Side-chain choices in a minibinder for dynein axonemal light chain 1

A phenylalanine, sharing a loop with a tryptophan, marks this site on dynein axonemal light chain 1 from Endopterygota. Facing it is a helical minibinder of 85 residues. The structures are computed rather than measured, so every effect on binding is a prediction too.

Target sequence: MAKATTIKEAIKKWEDKTGDQAATATEVSLMFQWPPIEKMDNTLATLTNCEKLSLSTNMIEKVTGLNTFKKLRILSLGRNYIKGFTGMEPLGDTLEELWISYNLIEKLKGIHVLRNLKVLYMSNNLVKEWNLLASDYDYLHVTTRHRRYKGTDTPR

Starting binder: MSLKEQIKELARELARFLPPHEAEDLLEAIEIYVDKSPSEILAAYPFIMKKIADLSPIVKSEEYREIRNRLMEKVSELYAELKAQ

This is the structural model for those sequences.
């Protein structure tokens, strides 16, 4: 039985591949782990200087472990199984860009905890009422299988 | 040019048709995929193929589709080559 890659294992693989240290790096990618990551945890706290983090193309359902990110500006969670914005509250004052396309989000409840968010990529989710997003962001890129919005790629 | 390099080159061509975040994501995913061990390449093959197939280009065009199909074909060649070993 294949066991999911843990955050600790993914960070070690990243350090081995790049030669960089998790504690000092400003950009860290844990995308496309094999076996895919299923659970985020507090080992993410070792990324003390991280400004850009990718966890895309894994099997994450629950967002957690983000309490210690003080500098994170860009977060990618694309192609996971995420259903909402719970767990992102610690990023409310710093996160500027969220890449969360190809997830399972049905409702926008909680998005406004990200008070500095300027760019949102959330195409290919399950949201049905896109008009609530139209005026909130400098750049918004969305599509759905059930309804197409003509989103804008042009920043303000 | 090696098969892995051909795959990376086609990914760079395809990325020109994608929104910035998908372009960056694709290029990184391809680099990670071709650097995996042979057994991992074989096991992750369906995942990378689905990722390529699901891309959302800014403008759908015949050129985009042809490059995407060539990329998928080259990834399939890598799979077949490694499976035969």
């Amino acid at each position: 039985m294949a066991k999911a890659t843990t955050i600790k294992e993914a960070i070690k693989k990243w350090e081995d591949k790049t030669g960089d240290q998790a504690a000092t790096a400003t950009e860290v990618s844990l995308m496309f782990q094999w076996p895919p990551i299923e659970k985020m945890d507090n080992t993410l706290a070792t990324l003390t200087n991280c400004e850009k983090l990718s966890l895309s193309t894994n099997m994450i359902e629950k967002v957690t472990g983000l309490n210690t990110f003080k500098k994170l500006r860009i977060l990618s969670l694309g192609r996971n199984y995420i259903k909402g914005f719970t767990g992102m509250e610690p990023l409310g004052d710093t996160l500027e860009e969220l890449w969360i396309s190809y997830n399972l989000i049905e409702k926008l409840k909680g998005i406004h905890v990200l008070r500095n968010l300027k760019v949102l990529y959330m195409s290919n989710n399950l949201v049905k009422e896109w008009n609530l997003l139209a005026s909130d962001y400098d750049y918004l890129h969305v599509t759905t299988r059930h309804r197409r919005y003509k989103g804008t790629d042009t920043p303000r | 040019m090696s098969l892995k390099e051909q795959i990376k080159e086609l990914a760079r061509e395809l990325a020109r048709f994608l929104p910035p975040h998908e372009a960056e994501d694709l290029l990184e995913a391809i680099e990670i995929y071709v650097d995996k061990s042979p057994s991992e390449i074989l096991a992750a093959y369906p995942f990378i193929m689905k990722k390529i197939a699901d891309l959302s280009p800014i403008v759908k065009s015949e050129e985009y589709r042809e490059i995407r199909n060539r990329l998928m074909e080259k990834v399939s060649e890598l799979y077949a080559e490694l499976k035969a070993q």

Each round compares one mutation with the parent sequence, the best design up to that point.

Round 1. Problem: Binder F47, in helix 3, rests against target F32, W34 and M59. Is F47W predicted to be favourable or unfavourable for binding? Solution: Neither; it looks neutral, and F47 stays. Tryptophan keeps those neighbours and adds target P36, suggesting that phenylalanine already covers the useful part of this hydrophobic patch.

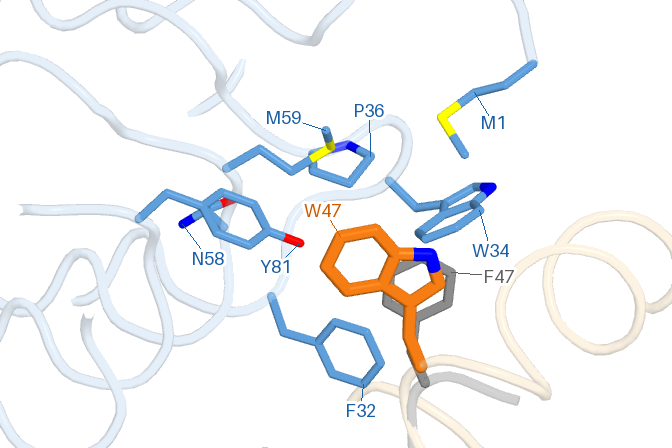
F47W is shown near target F32, W34, P36 and M59, with the old side chain gray, the new one orange and target residues blue. Here and below, any dashes link polar atoms that lie close in one sampled model; the description keeps to bonds found in a majority of the models.

Round 2. Problem: Binder Y33, in helix 2, lies against target F32. In which direction does Y33N push predicted binding? Solution: Downward, so Y33 remains. Asparagine only grazes F32, and binder I32 and A44 lose contact with that ring, although binder A29 gains it. A small polar side chain probably encloses the phenylalanine less well.

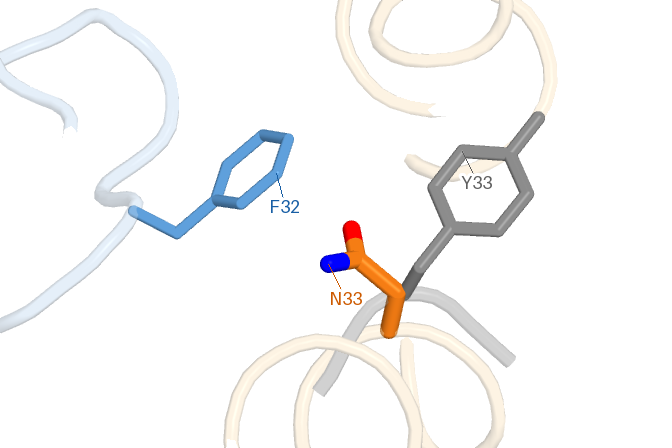
Y33N is shown beside target F32.

Round 3. Problem: Binder D25, in helix 2, hydrogen-bonds to target S56. Is the D25K variant expected to bind worse? Solution: Yes, far worse, and it is dropped. The variant cannot be placed reliably on the target, leaving no contacts to interpret. One possibility is that reversing the charge brings repulsion from nearby target R79.

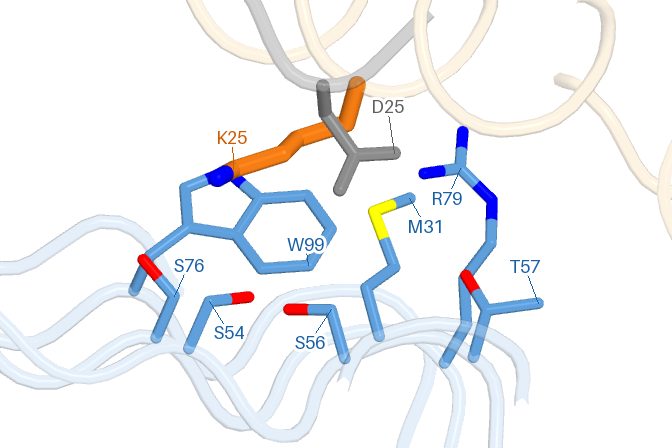
D25K appears with target S56, S76 and R79.

Round 4. Problem: Binder A43, in helix 3, touches target W34. Could A43F cost the binder some of its modelled grip? Solution: Yes, the grip loosens, and alanine is kept. Phenylalanine still meets W34, so the contacts do not explain the loss. The larger ring may be hard to accommodate.

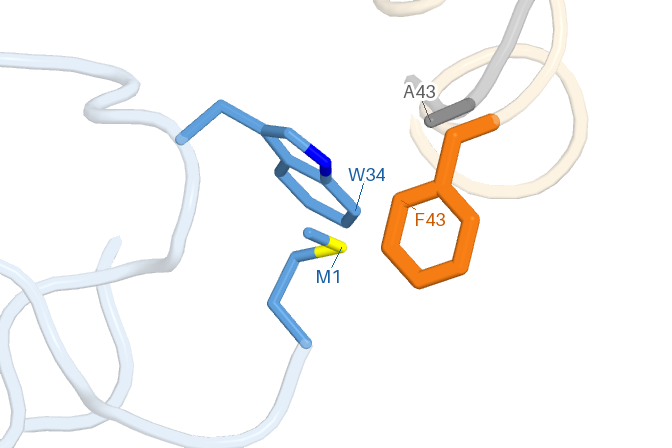
A43F is drawn next to target W34.

Round 5. Problem: Binder E24, in helix 2, forms a salt bridge with target K52 and leans on target W99. Is E24Y predicted to help or harm binding? Solution: It harms it, and E24 stays. Tyrosine touches both residues without the salt bridge, and binder I32 loses contact with target F32. A bulky ring here may shift how the helix sits.

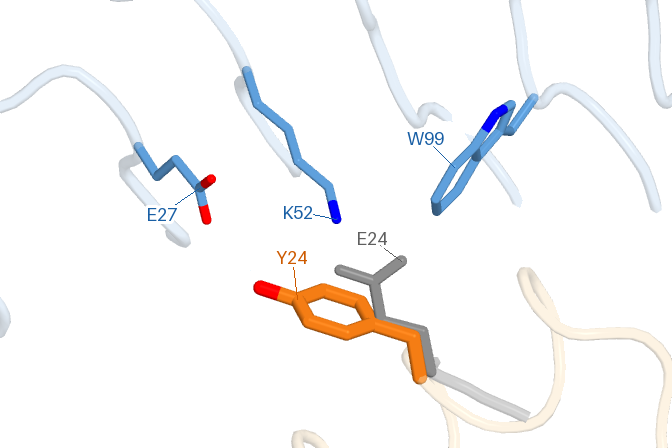
E24Y is shown with target E27, K52 and W99.

Round 6. Problem: Binder A44, in helix 3, nestles against target F32 and W34. Which way does A44G move computed binding? Solution: Downward, so the parent sequence stands. Glycine makes no lasting target contact, and binder I32 parts from F32. The methyl group probably fills a small space between the rings, and glycine may also destabilize the helix.

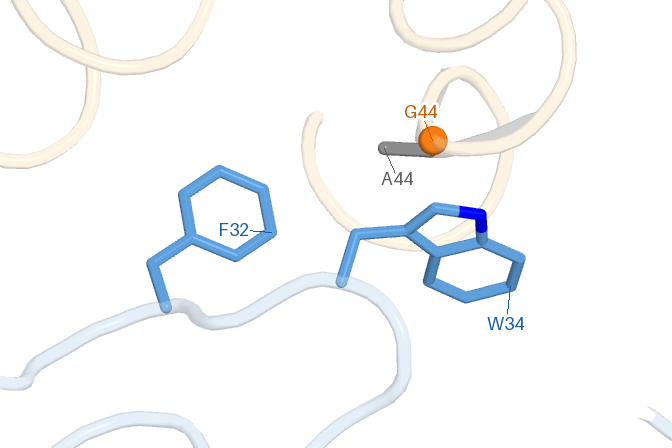
A44G appears beside target F32 and W34.

Round 7. Problem: Binder I58 sits in a loop, with no consistent target contact. Is the I58R variant predicted to bind worse? Solution: No, about equally, and I58 is retained. Arginine finds no stable partner either, so this position seems to lie outside the working interface.

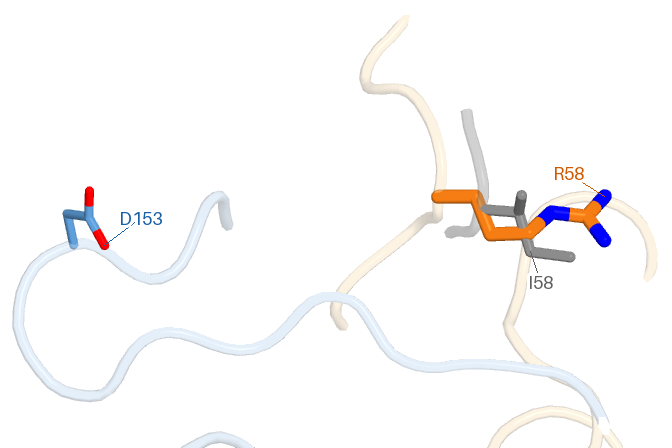
I58R is drawn with target D153.

Round 8. Problem: E24D shortens the binder's acidic side chain that pairs with target K52 and touches W99. Could it weaken the predicted grip? Solution: No, the grip stays about as before, and E24 remains. Aspartate holds neither contact, which implies that the salt bridge contributes little and that tyrosine's penalty comes more from its bulk.

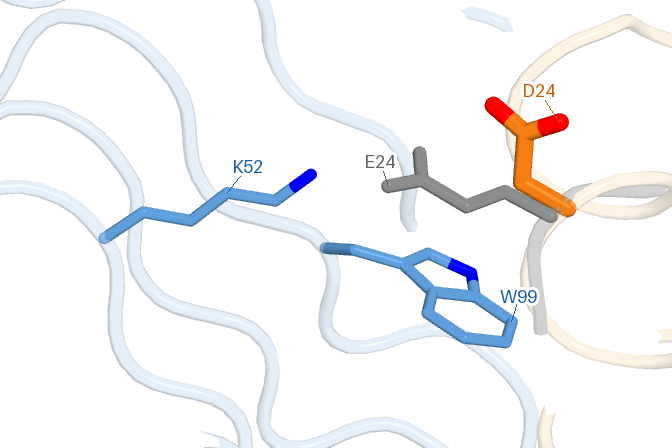
E24D is shown near target K52 and W99.

Round 9. Problem: Binder S56, in a loop, hydrogen-bonds to target Y102. Is S56E favourable or unfavourable for modelled binding? Solution: Favourable, and it joins the parent sequence. Glutamate gives up the hydrogen bond and only brushes target Y102 and N124, so direct contacts do not explain the gain. Its negative charge may suit the surroundings, which include target R147.

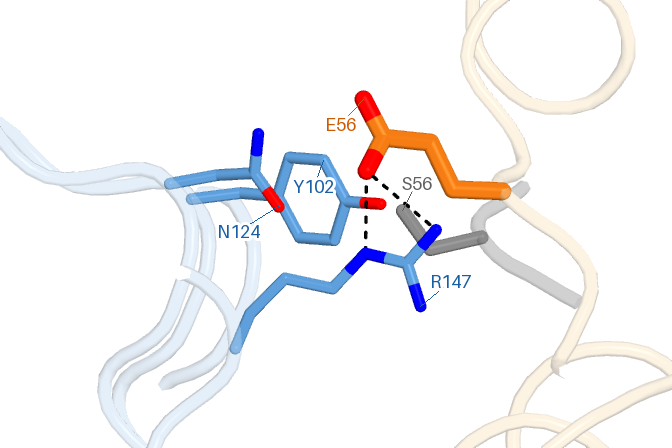
S56E appears with target Y102, N124 and R147.

Round 10. Problem: Binder K51, in helix 3, hydrogen-bonds to target T57 and lies against target R79, also positively charged. In which direction does K51H push predicted binding? Solution: Upward, and it is carried forward with S56E. Histidine still touches R79 and, being mostly uncharged, probably eases repulsion. Binder E22 now forms a salt bridge with R79, and binder A29 meets target F32. The gain comes despite losing the T57 bond, binder D25's bond to target S56 and binder D35's salt bridge with target K17.

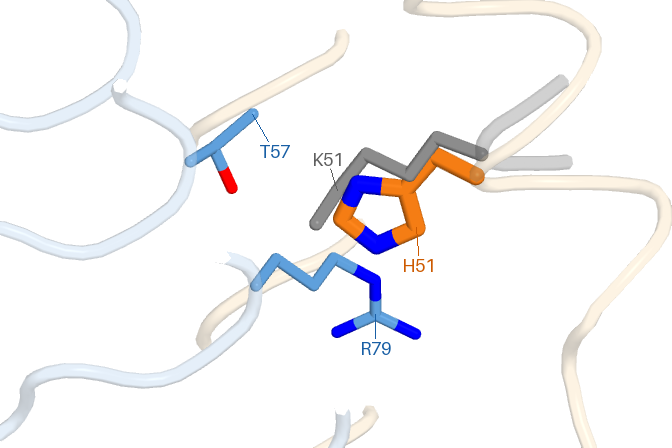
K51H is drawn beside target T57 and R79.

Round 11. Problem: Binder E24 still pairs with target K52 and rests on W99. Is the E24W variant expected to bind worse? Solution: Yes, worse, and it is set aside. Tryptophan keeps only the W99 contact. Since aspartate loses the salt bridge without penalty, a poorly fitting aromatic ring is again the likelier cause.

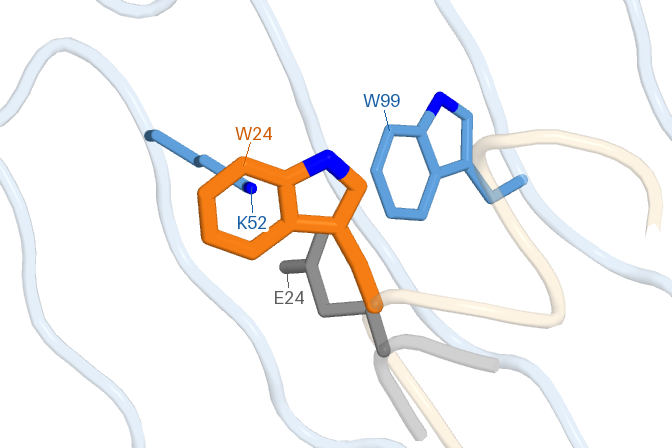
E24W is shown with target K52 and W99.

Round 12. Problem: Binder D35, in helix 2, now only skims target K17. Could D35A cost some of the computed grip? Solution: No, it holds much as before, and D35 stays. Alanine has no persistent contact with the target, suggesting that this peripheral interaction matters little.

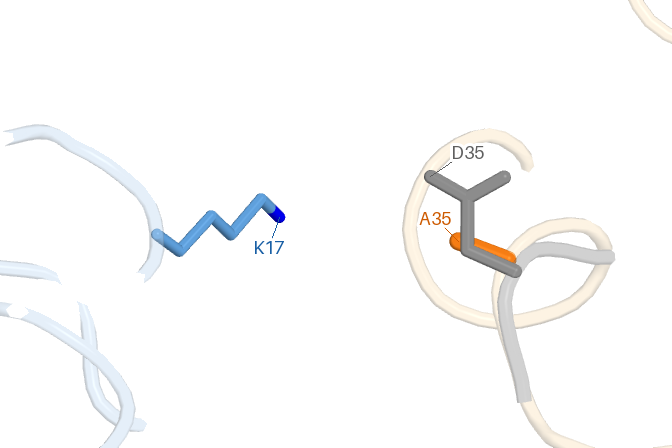
D35A appears near target K17.

Round 13. Problem: Binder K36, in a loop, hydrogen-bonds to the backbone of target F32 and lies along F32 and W34. Is K36F predicted to be favourable or unfavourable? Solution: Favourable, so it joins K51H/S56E in the parent sequence. Phenylalanine loses the hydrogen bond but touches both aromatic residues. It probably covers them better than flexible lysine, without bringing a charge to a hydrophobic surface.

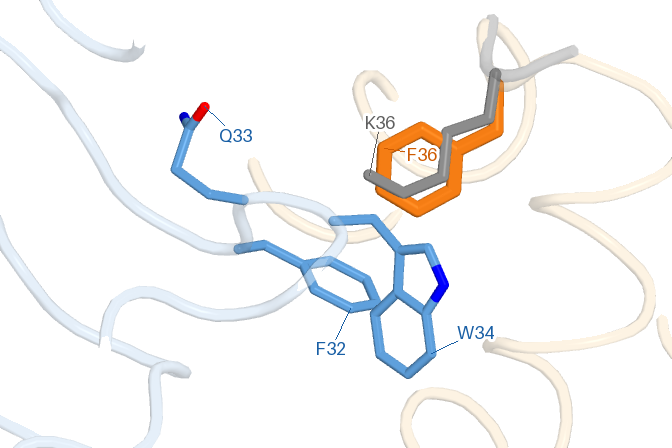
K36F is drawn with target F32, Q33 and W34.

Round 14. Problem: Binder E22, in helix 2, forms a salt bridge with target R79. Where does E22L push modelled binding? Solution: Nowhere much, and E22 is kept. Leucine settles against target Y102, while binder H51 hydrogen-bonds to R79 and binder D25 regains its bond to target S56. These contacts may offset the lost charge pair.

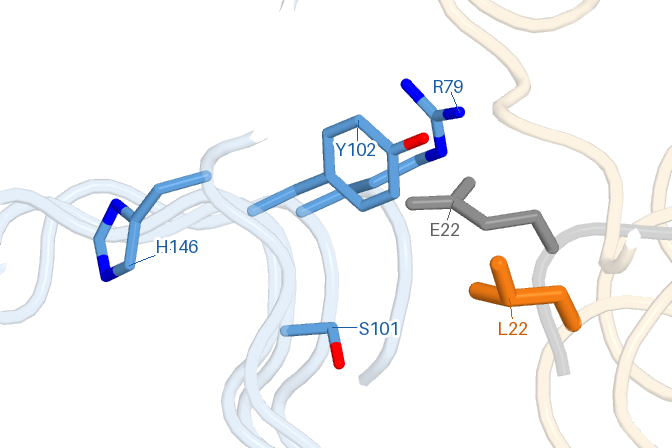
E22L is shown near target R79 and Y102.

Round 15. Problem: Binder D25 now makes only glancing contact with target M31, S56, S76, R79 and W99. Is the D25E variant predicted to bind worse? Solution: No, about equally, so D25 remains. Glutamate hydrogen-bonds to target S56 and S76, forms a salt bridge with R79 and rests on W99. The cost of immobilizing a longer side chain and stripping away its water may cancel these gains.

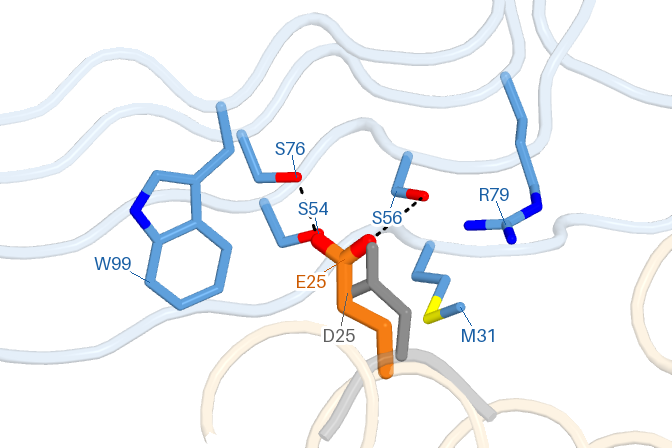
D25E appears among target S56, S76, R79 and W99.

The best design overall carries K36F/K51H/S56E. It is predicted to bind far better than the starting binder, and its interface is modelled with confidence.

Final binder: MSLKEQIKELARELARFLPPHEAEDLLEAIEIYVDFSPSEILAAYPFIMKHIADLEPIVKSEEYREIRNRLMEKVSELYAELKAQ

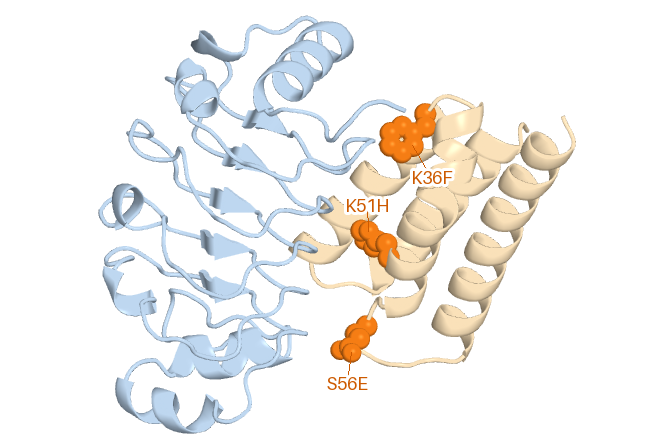
The whole final complex shows the target in pale blue and the binder in pale orange, with the K36F/K51H/S56E side chains as orange spheres.

The predictions favour a close hydrophobic fit around target F32 and W34. The binder supplies aromatic rings at 33, 36 and 47, supported by A29, I32 and I48, with alanines at 43 and 44. Size appears to matter: phenylalanine at 43, glycine at 44 and asparagine at 33 are all disfavoured, while a larger ring at 47 adds nothing.

On the polar side of the site, around target R79, W99 and Y102, the predictions favour histidine over lysine at binder 51, glutamate over serine at binder 56, and either acidic residue at binder 24 and 25. Binder H21, E28 and D54 also make contacts, but their contributions are untested. Binder positions 22, 35 and 58 tolerate the mutations tried. The changes to avoid here are bulky aromatics at 24 and, above all, positively charged lysine at 25.